The target was acylphosphatase from Alphaproteobacteria.

Target sequence: MSGENPLTAVHAIFQGRVQGVGFRAFVLGLGRKSGLSGWVRNMPDGTVEALFAGDDAVVSLMLESCRRAPFPIRVDNMETFPAQMPLAEGFHVVA

Starting binder, a 92-residue minibinder: MEPEELAKEFEEYFKNSEEKEEAIEKFLDENEDNPKAMEIFDILMELFFEGGLEMPPEEFIKKLDEKIKEYKDELSPEVIAQLKALAKLLAK

The two are predicted to dock like this:
């Protein structure tokens, strides 16, 4: 029955101590081990932007894990928006 | 593995090490205005989060040393010593 779980895509923006402290690698590792598709990137304004796509329940767990990212990462705010499913499979760090 | 499980492993790692937290905070406080030091620190944390809990300590330290060599003319010996000390703490 695994094929009956809803798929979703969520666009997230993270604010806080999220650049320069390994957050993208943290996100990449979780995303790949969870089987999610999407990407993560640093933004010029100091935020990190990501797309998470896959099983709705797994995406929800991913978002919560990112919000509680461990020291030295500190997520002060996370905004989420609906997104379109990505064309490419896999999880990547992008520029 | 579920994303929550991996995140909890990292959380427990730092929760049980006041020494590691203090060293990282000190590094950040002293080097936040040094872009090259912060770039290497970012790489150190990337290596740690990408595979540090599963990576052999010798491999972790070797990869950091290779990156430091790329920047050695742009980093003071004191900053290099701090980065190596952080890597040893994280590799424990």
């Amino acid at each position: 029955m695994s094929g009956e779980n809803p798929l979703t895509a969520v666009h997230a923006i993270f604010q806080g101590r999220v650049q320069g402290v390994g957050f993208r690698a943290f996100v990449l590792g979780l995303g790949r081990k969870s089987g999610l598709s999407g990407w993560v990137r640093n933004m010029p304004d100091g935020t990190v932007e990501a797309l998470f796509a896959g099983d709705d329940a797994v995406v929800s767990l991913m978002l919560e894990s990112c919000r509680r990212a461990p020291f030295p990462i500190r997520v002060d705010n996370m905004e989420t928006f609906p997104a379109q499913m990505p064309l490419a499979e896999g999880f990547h760090v992008v520029a | 593995m579920e994303p929550e499980e991996l995140a909890k492993e990292f959380e427990e790692y730092f929760k049980n090490s006041e020494e590691k937290e203090e060293a990282i905070e000190k590094f950040l406080d002293e080097n936040e205005d040094n872009p090259k030091a912060m770039e290497i620190f970012d790489i150190l944390m990337e290596l740690f989060f990408e595979g540090g809990l599963e990576m052999p300590p010798e491999e972790f330290i070797k990869k950091l040393d290779e990156k430091i060599k790329e920047y050695k003319d742009e980093l003071s010996p004191e900053v290099i010593a701090q980065l190596k000390a952080l890597a040893k703490l994280l590799a424990k």

All structures and mutation effects described here came from computation, and none was measured in an experiment.

The first trial was M38D, in helix 3 of the binder, where the methionine only grazed G20 in a loop of the target. Computed binding went down, and the starting design was kept. The variant could not be placed on the target with confidence, so its contacts were unknown. Aspartate is shorter than methionine and carries a negative charge, and it may have been poorly suited to a spot beside a glycine, which has no side chain to pair with it.

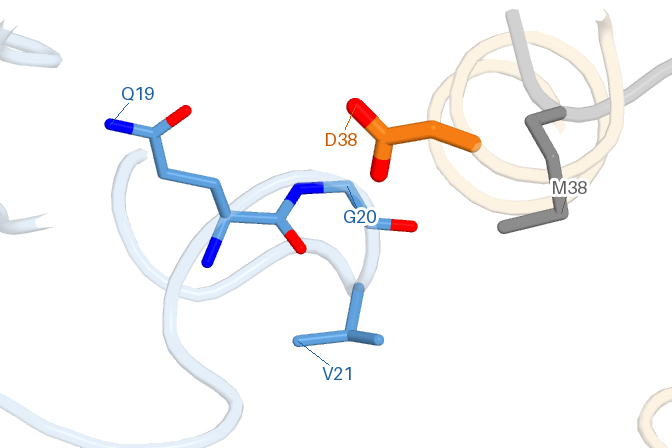
M38D overlaid on the earlier design's pose, with the old side chain in gray, the new one in orange and target residues Q19, G20 and V21 in blue. Only one of the repeated predictions is pictured each time, with dashes for its possible hydrogen bonds; the text follows the consensus of the predictions, so the two can differ.

Trial 2 made E46M, further along helix 3, replacing a glutamate that rested against the target's A25. The mutation was predicted to be damaging and was dropped. No reliable model of the complex emerged. A methionine might seem a natural partner for alanine, but the target's R24 lay next to A25, and removing a negative charge near that arginine may have cost more than the nonpolar side chain returned.

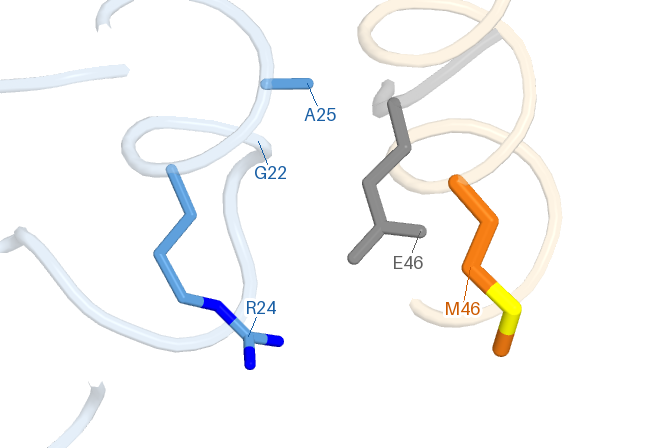
E46M superimposed on the earlier design's pose, beside target residues G22, R24 and A25.

In trial 3, F41Y added a hydroxyl to a helix 3 phenylalanine that lay against V21 of the target. Computed binding fell sharply, so the phenylalanine stayed. The variant's position on the target was too uncertain to read contacts from. A valine side chain offers nothing for a hydroxyl to hydrogen-bond with, and a polar group shut away from water without a partner is costly, which could account for the loss.

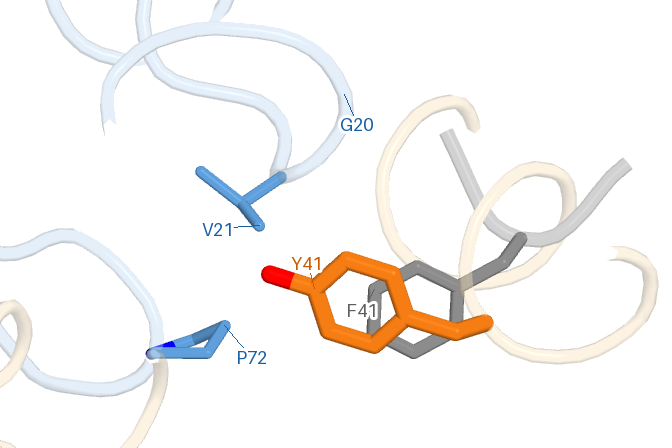
F41Y overlaid on the earlier design's pose, with target residues G20, V21 and P72.

Trial 4 moved to helix 2 with E25W. The original glutamate leaned on the ring of the target's F71. Tryptophan was predicted to be damaging here and was not kept. Again there was no dependable bound structure. Although two aromatic rings can stack well, the bulky indole may not have fitted, and the mutation also removed a negative charge from the neighborhood of the target's R17.

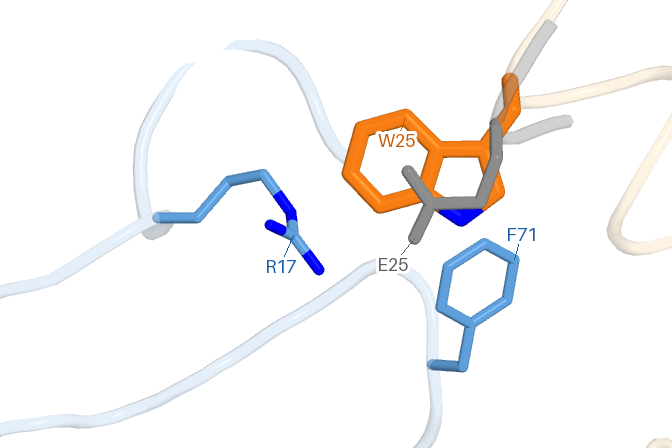
E25W shown with target residues R17 and F71.

Trial 5 tested E4L near the start of helix 1, where the glutamate made only glancing contact with the target's L61. Computed binding was essentially unchanged, and the starting design remained the best design so far. The new leucine formed a hydrogen bond to the target's S65 through its backbone. Such a bond does not require a particular side chain, and the leucine itself appeared to add little at this edge of the interface.

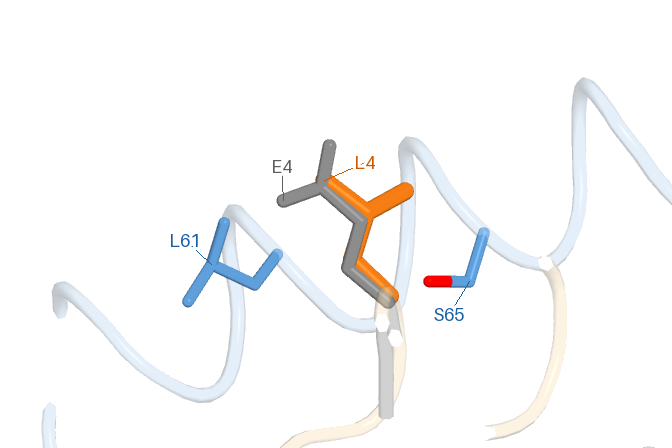
E4L next to target residues L61 and S65.

The same glutamate, with its light touch on the target's L61, was shortened in trial 6 by E4A. This was predicted to be tolerated, with no real gain, and it was not carried forward. The alanine brushed the target's L61 and S65, while the binder's P3 gained a backbone hydrogen bond to S65 and its A7 came to rest against that serine. With glutamate, leucine and alanine all faring alike, the side chain at position 4 seemed to matter little.

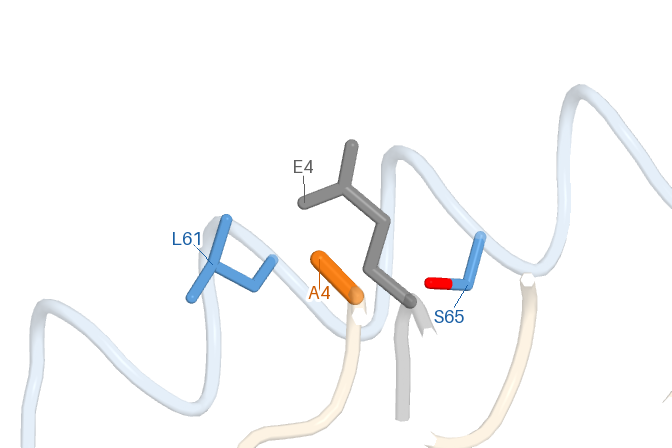
E4A next to target residues L61 and S65.

Trial 7 was I24T, in helix 2, where the isoleucine sat against both F71 and P72 in a target loop. The change lowered computed binding and was discarded. The modelling did not settle on a trustworthy arrangement of the two proteins. Threonine keeps the branched shape of isoleucine but is smaller and polar, so it probably made a poorer cover for the nonpolar rings of phenylalanine and proline.

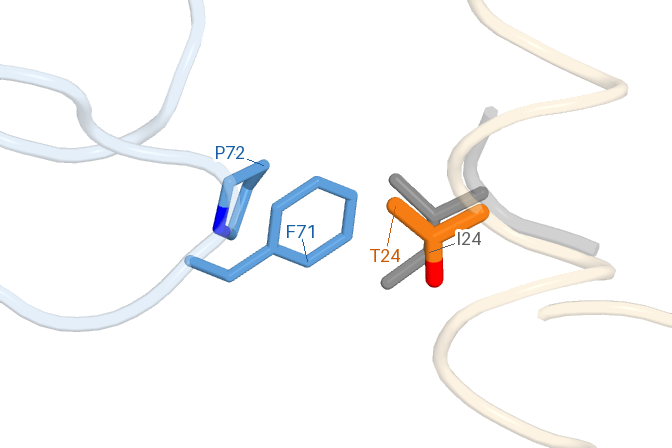
I24T facing target residues F71 and P72.

In trial 8, E11R reversed the charge of a helix 1 residue that had only skimmed the target's P70. Computed binding went up, and the variant became the best design so far. The arginine lay along the target's R68 and P70 and donated a hydrogen bond to the backbone of R68. This brought two positive charges close together, which would ordinarily be unfavorable. The longer side chain's added contact and its backbone bond apparently outweighed the repulsion.

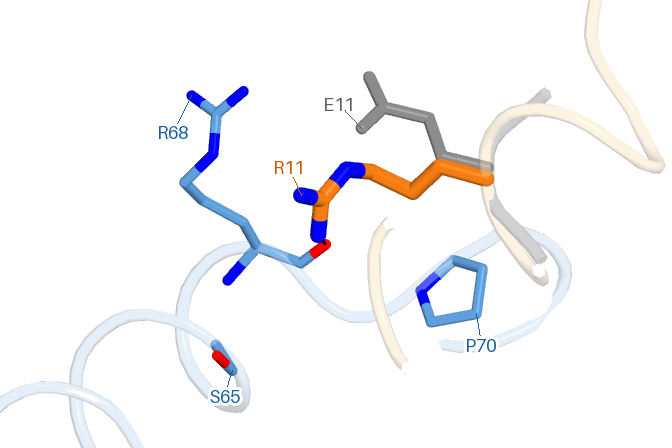
E11R with target residues S65, R68 and P70.

Trial 9 applied M38D to the design carrying E11R. As before, the methionine was only just in contact with the target's G20. The mutation was predicted to be severely damaging, and the E11R design stood. No credible bound pose was found. Two losses on different backgrounds suggested that a faint contact did not make this position free to change. Methionine may also have supported the binder's own fold, since it favors helices far more than aspartate does.

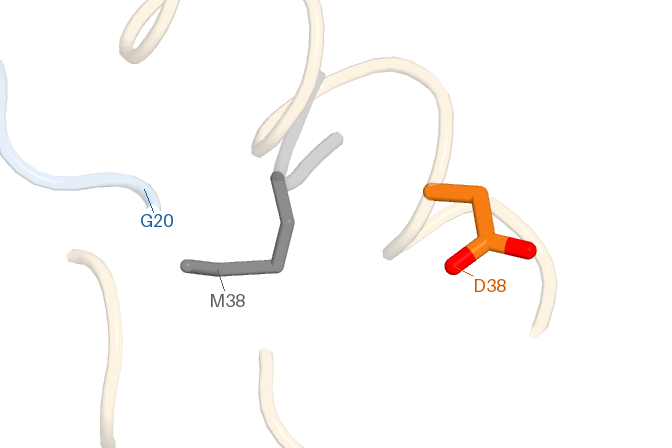
M38D superimposed on the earlier design's pose, near target residue G20.

Trial 10 introduced E21R in helix 2, at a glutamate that lay against the target's F71. Computed binding rose substantially, and E11R+E21R became the best design so far. The arginine contacted the same phenylalanine. Elsewhere, the binder's F14 gained contact with the target's P72, the binder's P3 traded the target's L30 for K33, and R11 lost its hydrogen bond to the target backbone. These small shifts did not clearly explain so large a gain. One possibility was that arginine suited F71 better, because a positive charge is attracted to the face of an aromatic ring while a negative one is not.

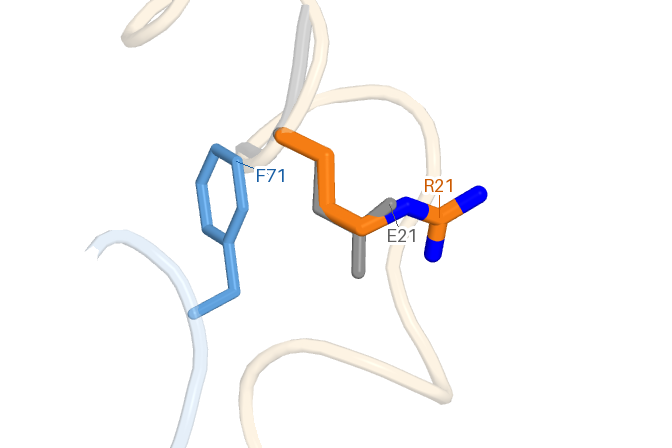
E21R beside target residue F71.

Trial 11 returned to F41Y, now on the E11R+E21R design, where the phenylalanine still met the target's V21. The prediction was for heavy damage to binding, and the mutation was rejected. This time the complex could be modelled, and the tyrosine kept the contact with V21. However, the binder's D42 lost the target's G20, and its F14 lost P72. At the start of helix 1, E2 reached the target's L61, and P3 moved from K33 to L30 and V58. The hydroxyl seemed to have nudged the binder into a less favorable seating, in line with a site that had little use for a polar tip.

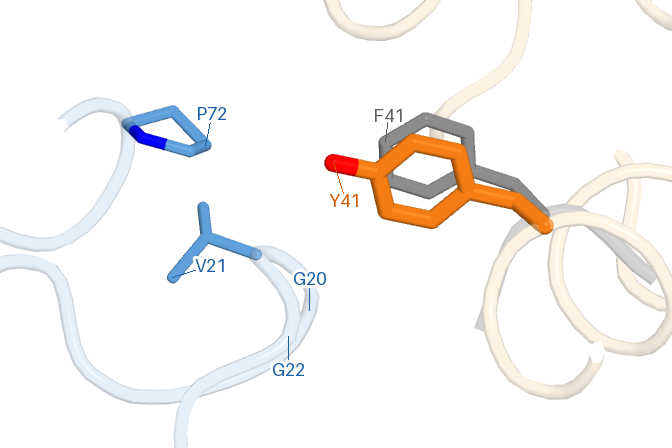
F41Y with the old binder laid onto the new pose, showing target residues G20, V21, G22 and P72.

In trial 12, F14M replaced a helix 1 phenylalanine that touched both F71 and P72 of the target. Computed binding declined, leaving E11R+E21R in place. The methionine reached F71 but no longer P72. The binder's P3 shifted from the target's K33 to L30, and its E4 gained a hydrogen bond to S65 and a salt bridge with R68. Those polar additions evidently did not compensate. A broad, rigid ring probably covered the two target residues better than a thin, flexible chain could.

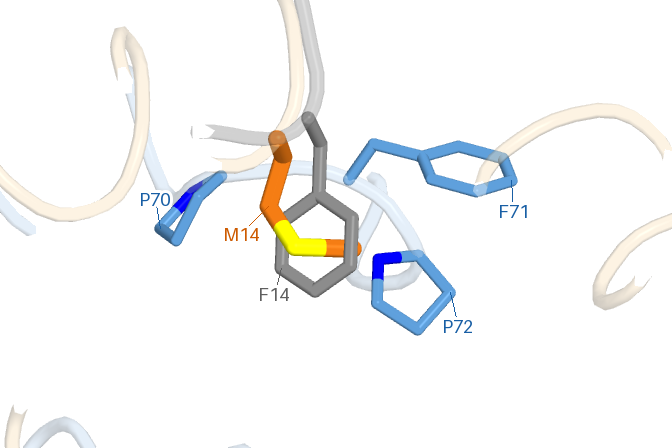
F14M with target residues P70, F71 and P72.

Trial 13 was D42G, in helix 3. The aspartate contacted the target's G20, hydrogen-bonded to the backbone of G22 and formed a salt bridge with R24. Removing its side chain was predicted to be advantageous, and E11R+E21R+D42G became the best design so far. The glycine kept only a light touch on G20, while the binder's R11 regained its hydrogen bond to the backbone of the target's R68. The contacts alone did not account for the gain, as the aspartate had looked well paired. It may have crowded the glycine-rich target loop, or paid more for shedding water than its bonds recovered.

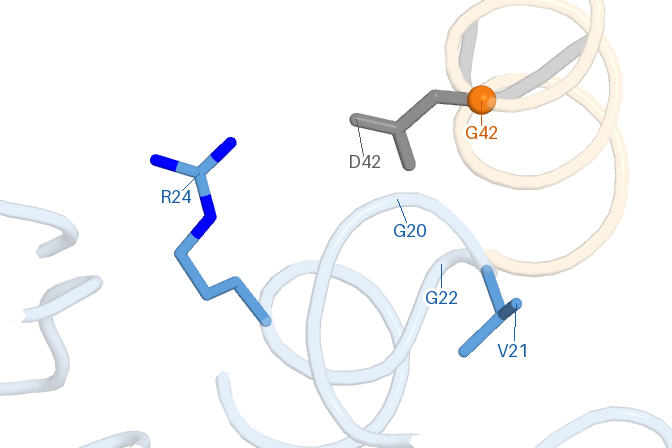
D42G beside target residues G20, V21, G22 and R24.

Trial 14 made D33S in a binder loop, at an aspartate with no lasting contact with the target. Computed binding hardly moved, and the mutation was not adopted. The serine made no consistent contact either. Exchanging one small polar residue for another away from the interface presumably gave the target nothing to respond to.

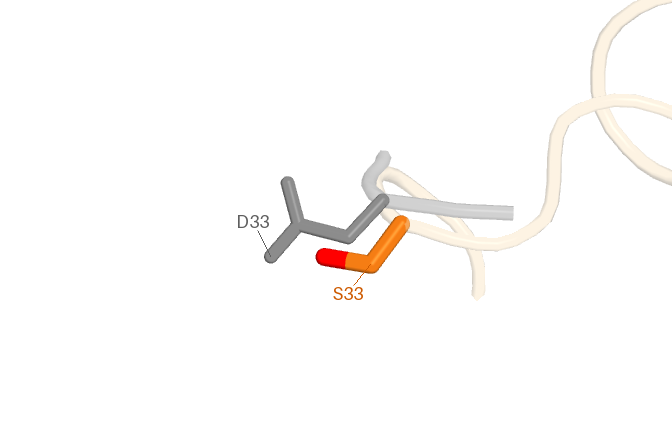
D33S, with no target residue near enough to be drawn.

Trial 15 tested M45F in helix 3, where the methionine nestled against the target's V21 and P72. Computed binding dropped steeply, and the methionine was retained. The phenylalanine touched more of the target, adding G20 and G22 to V21 and P72. Elsewhere, though, the binder's I24 lost the target's P72, its E25 lost a salt bridge with R17, and its P3 lost K33. The rigid ring likely acted as a wedge where methionine could bend to fit, so that extra local contact came at the expense of the wider interface.

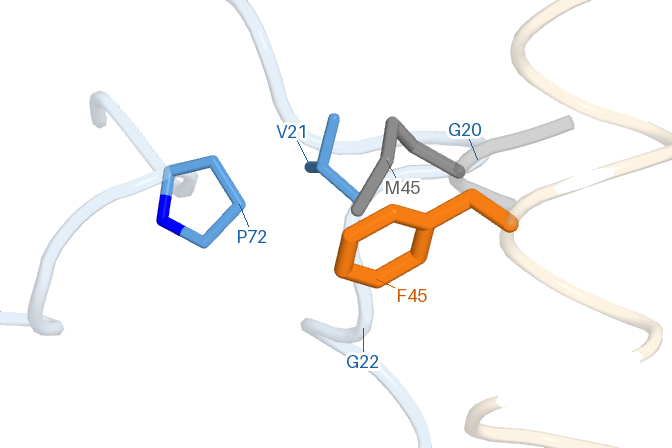
M45F with the old binder laid onto the new pose, showing target residues G20, V21, G22 and P72.

Trial 16 was F10V, in helix 1, at a phenylalanine that spanned the target's F26 and P70. It was predicted to be strongly damaging and was set aside. Valine kept P70 but did not reach F26. The binder's P3 and L6 both lost the target's K33, and its F14 lost P72. New contacts formed, from P3 to the target's M62 and from E4 to S65 by a backbone hydrogen bond and to R68 by a salt bridge. The small side chain probably left a gap in the nonpolar center that these bonds at the edge could not make up for.

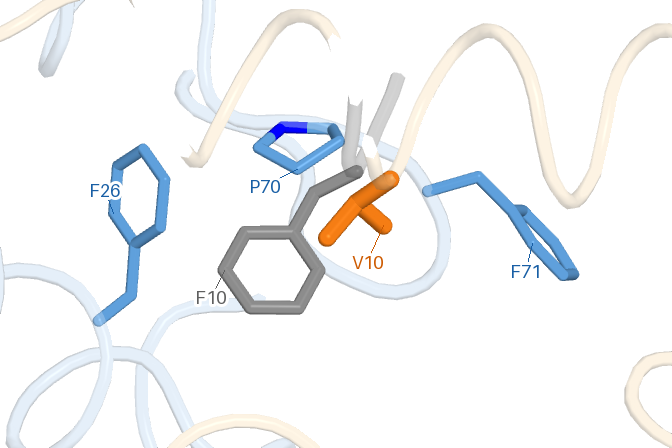
F10V with target residues F26, P70 and F71.

The best design overall was E11R+E21R+D42G, whose computed binding was far above that of the starting design and whose interface was modelled with confidence.

Final sequence: MEPEELAKEFREYFKNSEEKREAIEKFLDENEDNPKAMEIFGILMELFFEGGLEMPPEEFIKKLDEKIKEYKDELSPEVIAQLKALAKLLAK

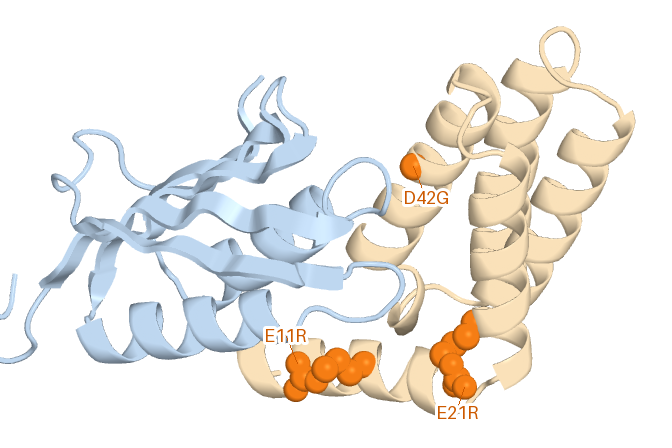
The whole final complex, with the target in pale blue, the binder in pale orange and the positions of E11R, E21R and D42G as orange spheres.

Taken together, the predictions favored a binder with a closely fitted nonpolar center covering the target's V21, F26 and P70 to P72. On the binder, that meant phenylalanines at 10, 14 and 41, isoleucine at 24 and a flexible methionine at 45. The binder's F49 also lay against the target's G22, A25, F26, P70 and I73, and its P3, L6 and A7 covered the helix bearing L30 and K33, although none of these was mutated.

Around that center, the predictions favored arginine at binder position 11, along the target's R68 and P70, arginine at 21 against F71, and glycine over aspartate at 42, facing the G20 loop. Binder glutamates 25 and 46, which paired with the target's R17 and R24 in the final model, fared better than the nonpolar replacements tried. Positions 4 and 33 were indifferent to the mutations tested. The changes to avoid, by these predictions, were smaller or slimmer side chains at 10, 14 and 24, a hydroxyl at 41, a rigid ring at 45 and an aspartate at 38.